Interviewer: A glutamate sits between an isoleucine and a glycine on a loop of our target, a thioredoxin from Candidatus Parvarchaeota. The binder is a nanobody, numbered sequentially along its chain.

Target: MAENLDESTFHQTLKDTDLALVDFWAEWCMPCKMLEPVLAEVEKEMSGKLKFFRLNVDENPNIASEYGIEGIPTLIVFKQGKPLNAIVGFRPKAQLEKDINESIN

Starting binder: QVQLQESGGGLVQAGGSLRLSCAASGIISNIFGMAWYRQTPGKQRERIAIIFRNGDTDYVDSVKGRFTISRDDAKNTMYLQMNSLIPEDTAVYYCNLKRIRGYGAEDFWGRGTQVTVSS

What surrounds that glutamate?

Designer: It is E70, in the loop from G68 to P73. The site also includes helical S65 to Y67 and strand residues such as I76, P83, L84, A86 and V88. Every structure and binding effect we discuss is computed, not measured.

Interviewer: Binder F52, in CDR2, rests on target P83 and L84. With F52Y, does the binder still hold on as well?

Designer: No, it is predicted to hold on less well, and its placement becomes uncertain. The added hydroxyl may suit this nonpolar patch poorly.

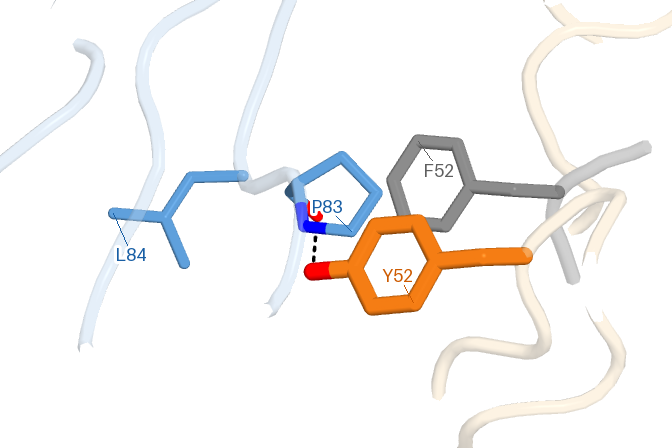
F52Y beside target P83 and L84, with the old side chain gray, the new one orange and target residues blue. Only one of the repeated predictions is pictured each time, with dashes for its possible hydrogen bonds; only those that persist from model to model count as bonds in the text.

Interviewer: D58, also in CDR2, grazes target K82 and L84. True or false: D58N weakens binding.

Designer: False; predicted binding improves, and this becomes the working design. N58 only grazes L84, so contacts don't explain the gain. Perhaps a neutral amide is more comfortable there than a charge.

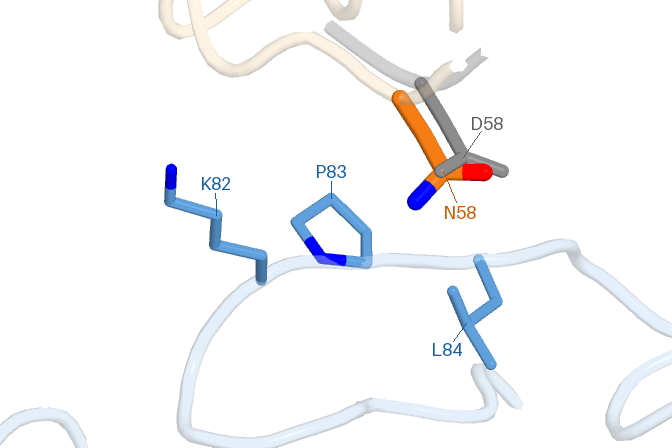
D58N with target K82, P83 and L84.

Interviewer: I31 in CDR1 brushes target Y67 and G68. I100 in CDR3 lies against target G71 and V88, with a backbone hydrogen bond to E70. Suppose we introduce I31V and I100V?

Designer: Binding would probably weaken. V100 keeps the bond and V88 but loses G71, while V31 brushes only G68. Binder N30 and R53 also lose packing against the target. The shorter side chains may fit less snugly, though either could be responsible.

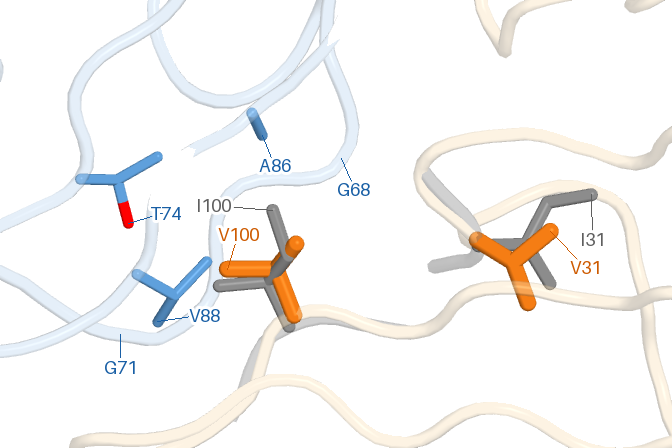
I100V and I31V with target G68, G71, T74, A86 and V88.

Interviewer: R53 in CDR2 hydrogen-bonds to the backbone of target S65 and leans on E66 and Y67. K98 in CDR3 has no steady partner. With R53K and K98F, is binding more or less avid?

Designer: More avid, by prediction, so both join the working design. K53 keeps S65 and Y67 but gives up E66, and F98 lightly touches target A86 and V88. A ring plausibly suits those nonpolar residues, but this design can't divide the credit.

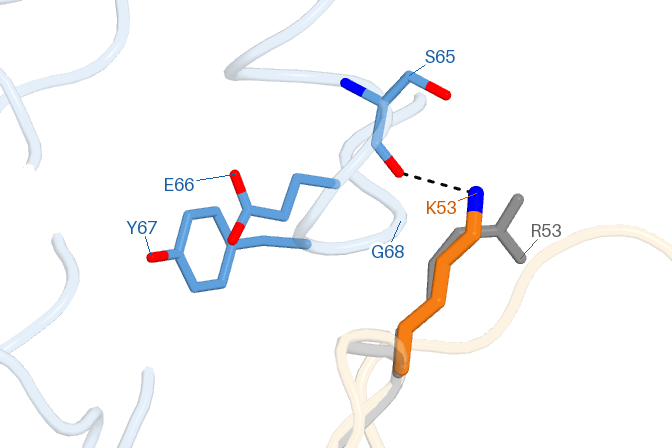
R53K with target S65, E66, Y67 and G68.

Interviewer: N30 in CDR1 hydrogen-bonds to target E70 and packs against it, while A105 in CDR3 meets target V88. Do N30H and A105I make a stronger binder?

Designer: No, a much weaker one is predicted, with no reliable pose. Both side chains grow, so either might crowd the interface.

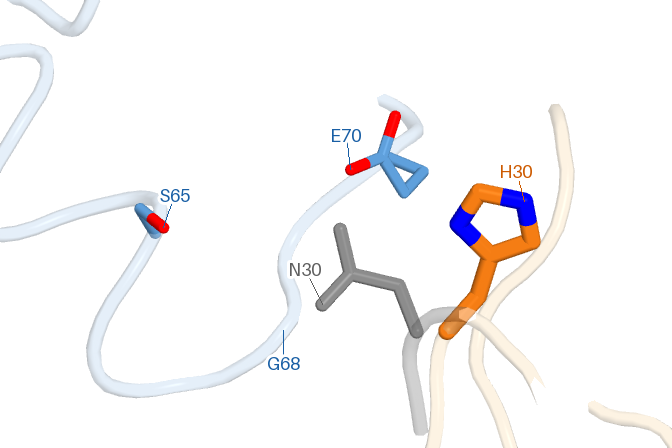
N30H with target S65, G68 and E70.

Interviewer: Back to I31, near target Y67 and G68, and F52, on P83 and L84. Should I31Y with F52D keep, gain or lose binding?

Designer: It is likely to lose a great deal, and no clear binding position emerges. Aspartate would put a charge against nonpolar surface, but the bulky tyrosine could also be at fault.

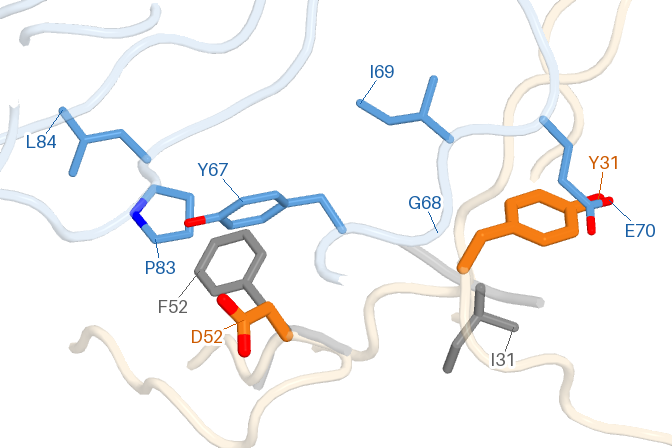
I31Y and F52D laid onto the earlier design's pose, with target Y67 to E70, P83 and L84.

Interviewer: I100 lies against target G71 and V88. With I100Q, does the binder hold on as well?

Designer: No, its predicted hold is far weaker, and its pose is unresolved. I infer that a polar amide is a poor substitute for hydrocarbon beside V88.

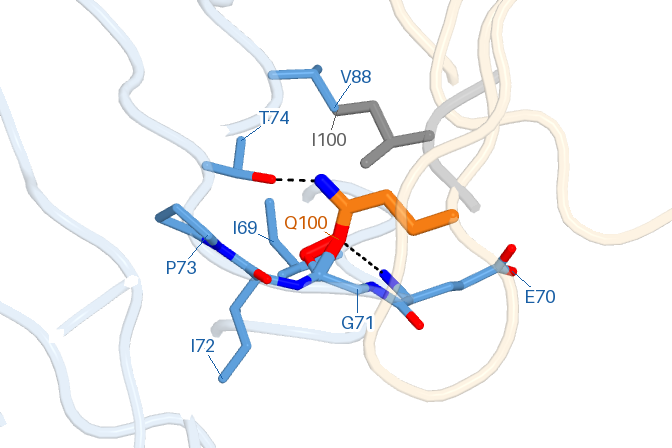
I100Q with target I69 to T74 and V88.

Interviewer: A105 packs against target V88. True or false: A105G makes binding worse.

Designer: False; it is expected to bind better, and we carry G105 forward. It only skims V88, while binder D56 picks up packing against target K82. Removing the methyl may let CDR3 settle more comfortably.

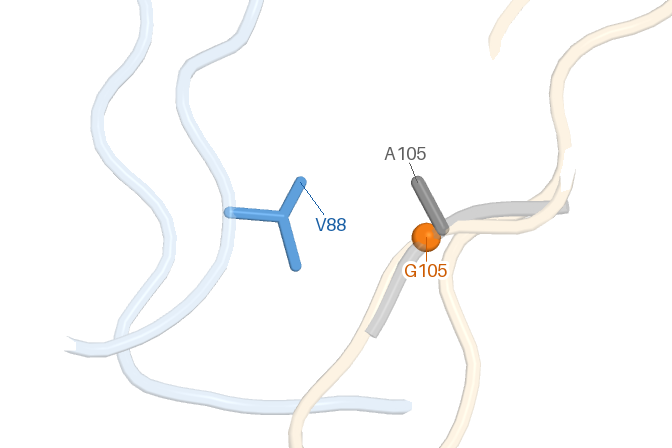
A105G beside target V88.

Interviewer: F32 in CDR1 sits against target I76, N85 and A86. What would F32Y do?

Designer: Binding would probably fall sharply, and the binder can't be placed with confidence. This largely nonpolar spot may offer neither room nor a partner for a hydroxyl.

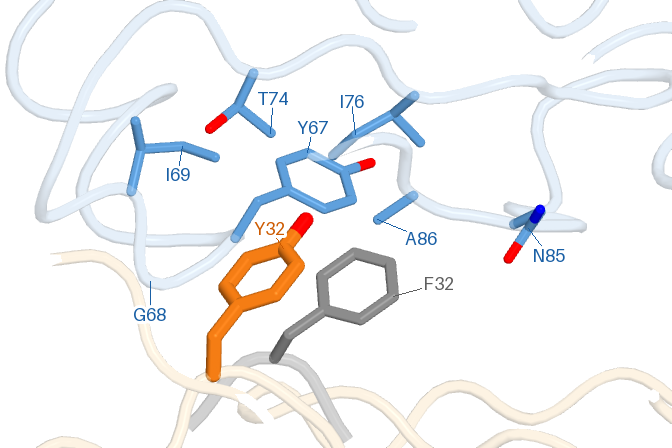
F32Y with target Y67, G68, I69, T74, I76, N85 and A86.

Interviewer: I31 makes only glancing contact with target Y67 and G68. Does I31L bind more or less avidly?

Designer: Far less avidly, the prediction says, and without a dependable pose. Such faint contacts don't explain that. Isoleucine's particular shape may support CDR1 itself.

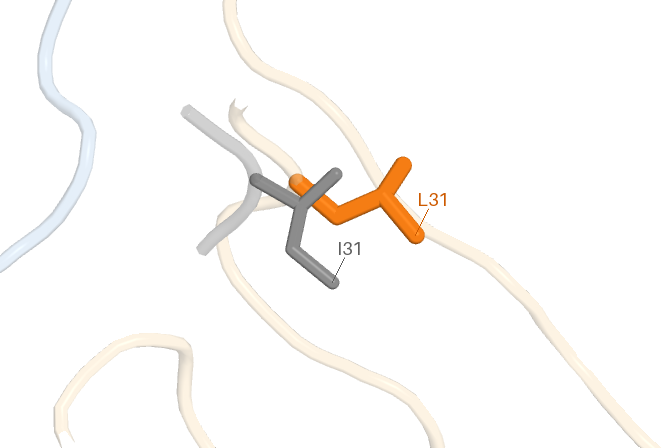
I31L, with no target residue close enough to be drawn.

Interviewer: D56 in CDR2 rests against target K82 and P83, and R101 in CDR3 forms a salt bridge with target E70. Is a design with D56S and R101P stronger?

Designer: No, it is predicted to be much weaker, with no settled placement. Proline removes the positive charge and constrains the loop, while serine removes a negative charge near K82. Either could matter.

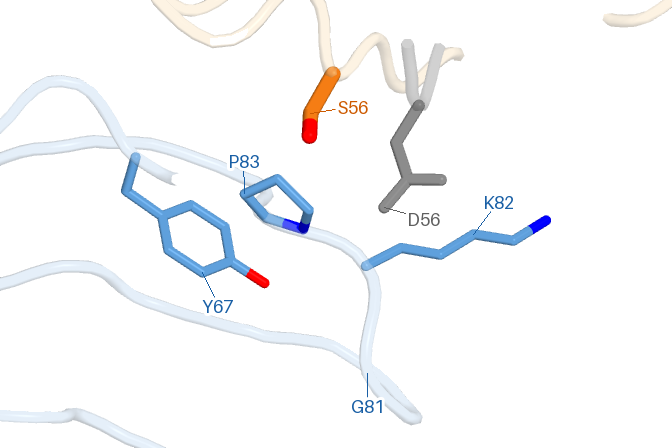
D56S with target Y67, G81, K82 and P83.

Interviewer: Take that salt bridge to target E70 alone. Is R101Q expected to keep, gain or lose binding?

Designer: To lose some. Q101 just brushes E70 and G71. Glutamine is polar but neutral, which suggests the charge pairing contributes.

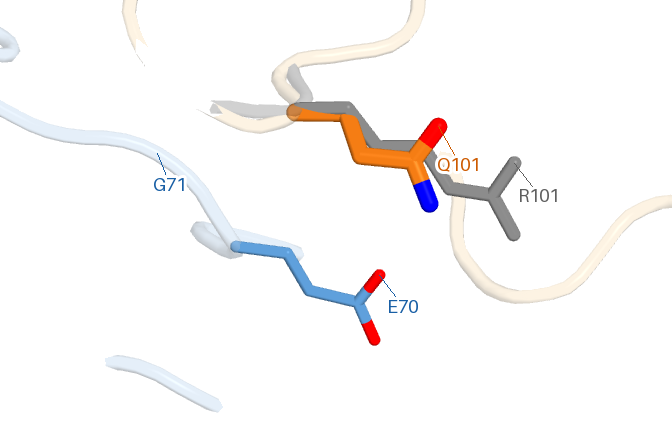
R101Q with target E70 and G71.

Interviewer: F52 covers target P83 and L84. Does F52V hold on as well as the working design?

Designer: No, far less well in the prediction. V52 reaches only P83. Binder N58 gains a bond to P83's backbone and I100 meets target I69, but K53 loses Y67, D56 loses K82, and G102 loses its backbone bond to E70. Being nonpolar seems insufficient without the ring's reach.

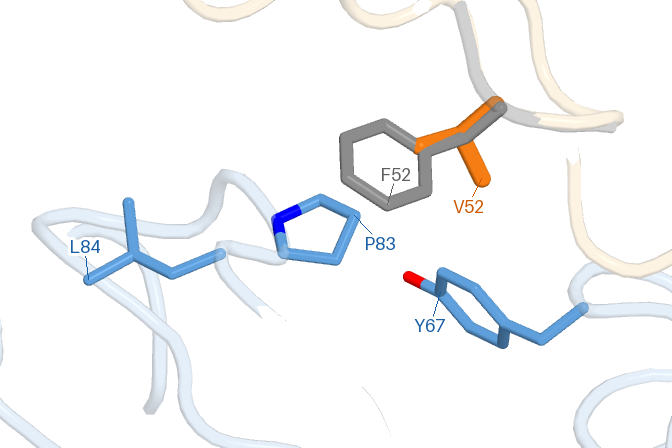
F52V with target Y67, P83 and L84.

Interviewer: R101 pairs with target E70. True or false: R101G binds less well.

Designer: True, and the predicted drop is large, leaving no trustworthy pose. Glycine can't form the salt bridge and may also loosen CDR3, which could be why it fares worse than glutamine.

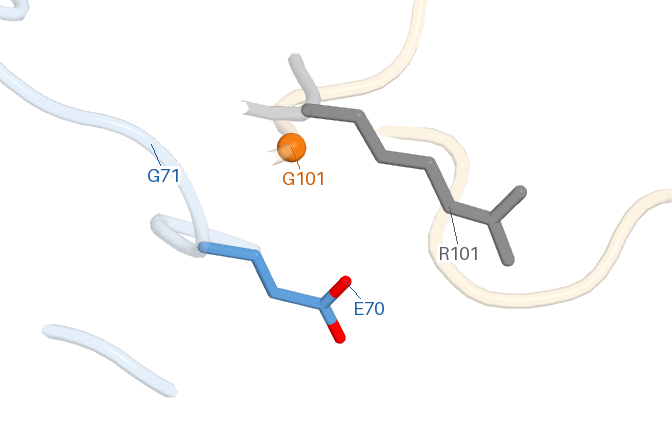
R101G with target E70 and G71.

Interviewer: Its neighbour G102 makes backbone hydrogen bonds with target E70 and I72. Suppose we introduce G102D?

Designer: Probably little change, so the working design keeps glycine. D102 only grazes E70, G71 and I72, without those bonds. Binder Y103 loses target P31, while I100 gains I69. The contacts don't readily explain this tolerance.

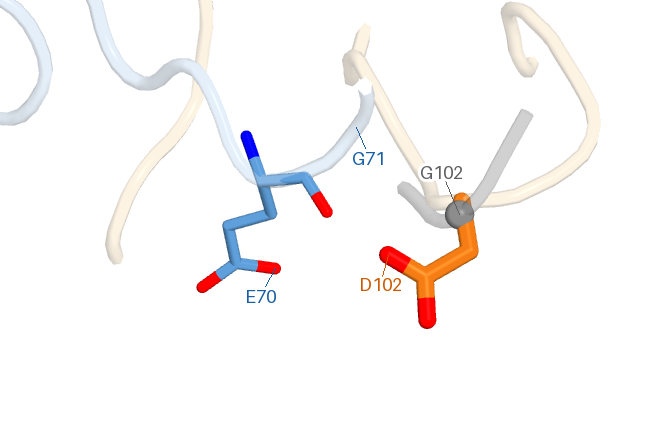
G102D with target E70 and G71.

Interviewer: D56 lies against target K82 and P83, and I100 against G71 and V88. Is binding more or less avid with D56Y and I100Q together?

Designer: Much less avid, as modelled, and the pose shifts. Y56 hydrogen-bonds to target E66 and lies on Y67 and P83. Q100 bonds to target T74 and the backbone of E70 and G71, still touching V88. Binder F32 trades N85 for I69, T74 and V88, and N30 loses E70. The new bonds apparently don't compensate, and I100Q already fares badly alone, so Y56's effect is unclear.

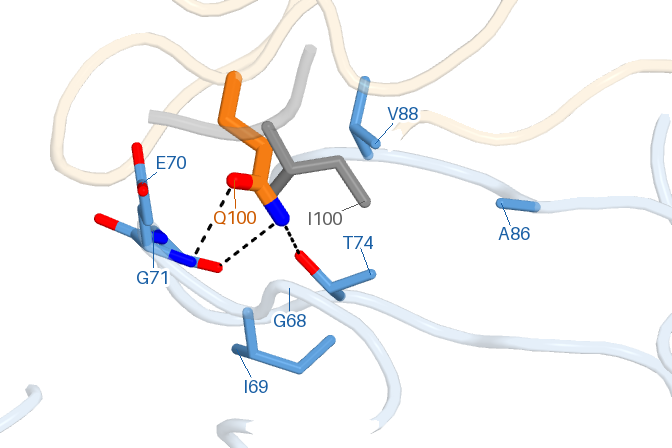
I100Q with target G68 to G71, T74, A86 and V88.

Interviewer: K53 bonds to the backbone of target S65 and leans on Y67. Does the reversal K53R give a stronger binder?

Designer: No, a weaker one is predicted. R53 keeps both and regains E66, but binder D56 loses target K82. The slimmer lysine may let CDR2 sit better. This supports a benefit from R53K, while K98F's share stays unknown.

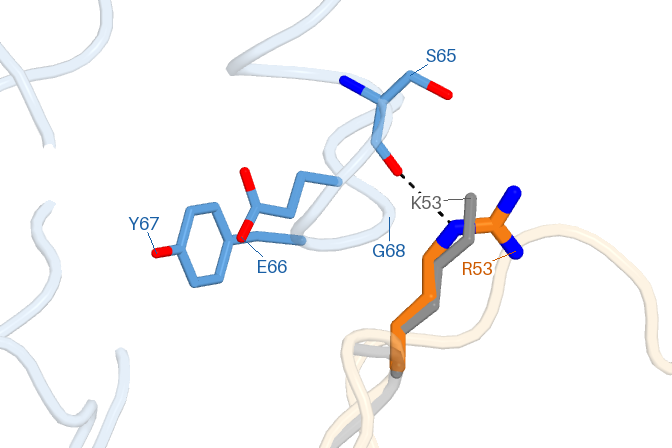
K53R with target S65, E66, Y67 and G68.

Interviewer: I100 touches target G71 and V88 and bonds to E70's backbone. Should I100T keep, gain or lose binding?

Designer: It is likely to lose binding. T100 keeps that packing and bonds to the backbone of E70 and G71. Binder R47, K53 and Y103 gain contacts with target N85, G68 and C29, respectively. However, R101's salt bridge goes, as do N54's bond to E66 and F32's contact with N85. A smaller, polar residue seems to unsettle the surrounding fit.

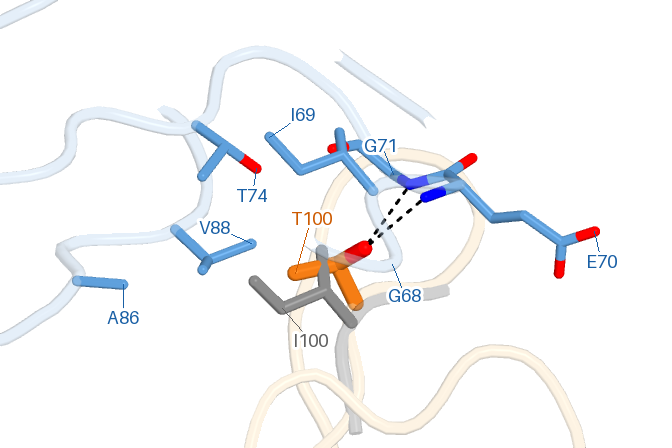
I100T with target G68 to G71, T74, A86 and V88.

Interviewer: Which design is best overall?

Designer: The one carrying R53K, D58N, K98F and A105G. It is predicted to bind far better than the start, with a confidently modelled interface.

Final binder: QVQLQESGGGLVQAGGSLRLSCAASGIISNIFGMAWYRQTPGKQRERIAIIFKNGDTNYVDSVKGRFTISRDDAKNTMYLQMNSLIPEDTAVYYCNLFRIRGYGGEDFWGRGTQVTVSS

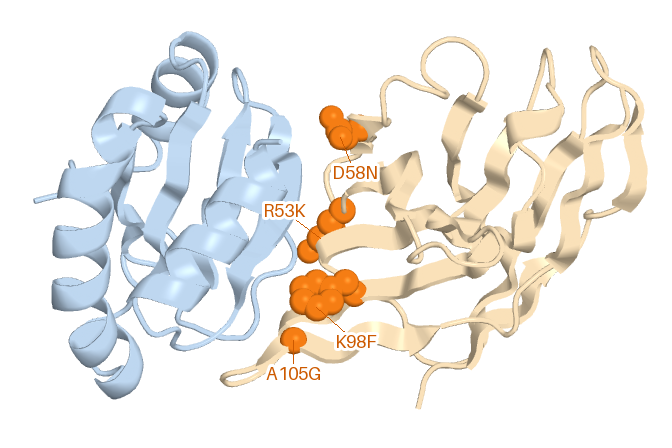
The final complex, target pale blue and binder pale orange, with side chains that differ from the start as orange spheres.

Interviewer: So what does this target want from a binder?

Designer: The predictions favor surrounding target E70 with a salt bridge from binder R101, a hydrogen bond from N30, and backbone bonds from I100 and G102, although position 102 tolerates aspartate. They favor nonpolar side chains on the target's strands: F32 on I76 and A86, F52 on P83 and L84, and I100 beside V88, which F98 also reaches.

Around that core, they favor lysine at binder position 53 by target S65 and Y67, neutral asparagine at 58, glycine at 105 and isoleucine at 31. In the final model, framework R47 also bonds to target L84's backbone, N54 bonds to E66, D56 rests on K82 and P83, and Y103 meets P31.

The predictions argue against adding a hydroxyl to F32 or F52, shrinking F52, making position 100 polar or removing the charge at 101. Extra hydrogen bonds don't appear to make up for disturbing that fit.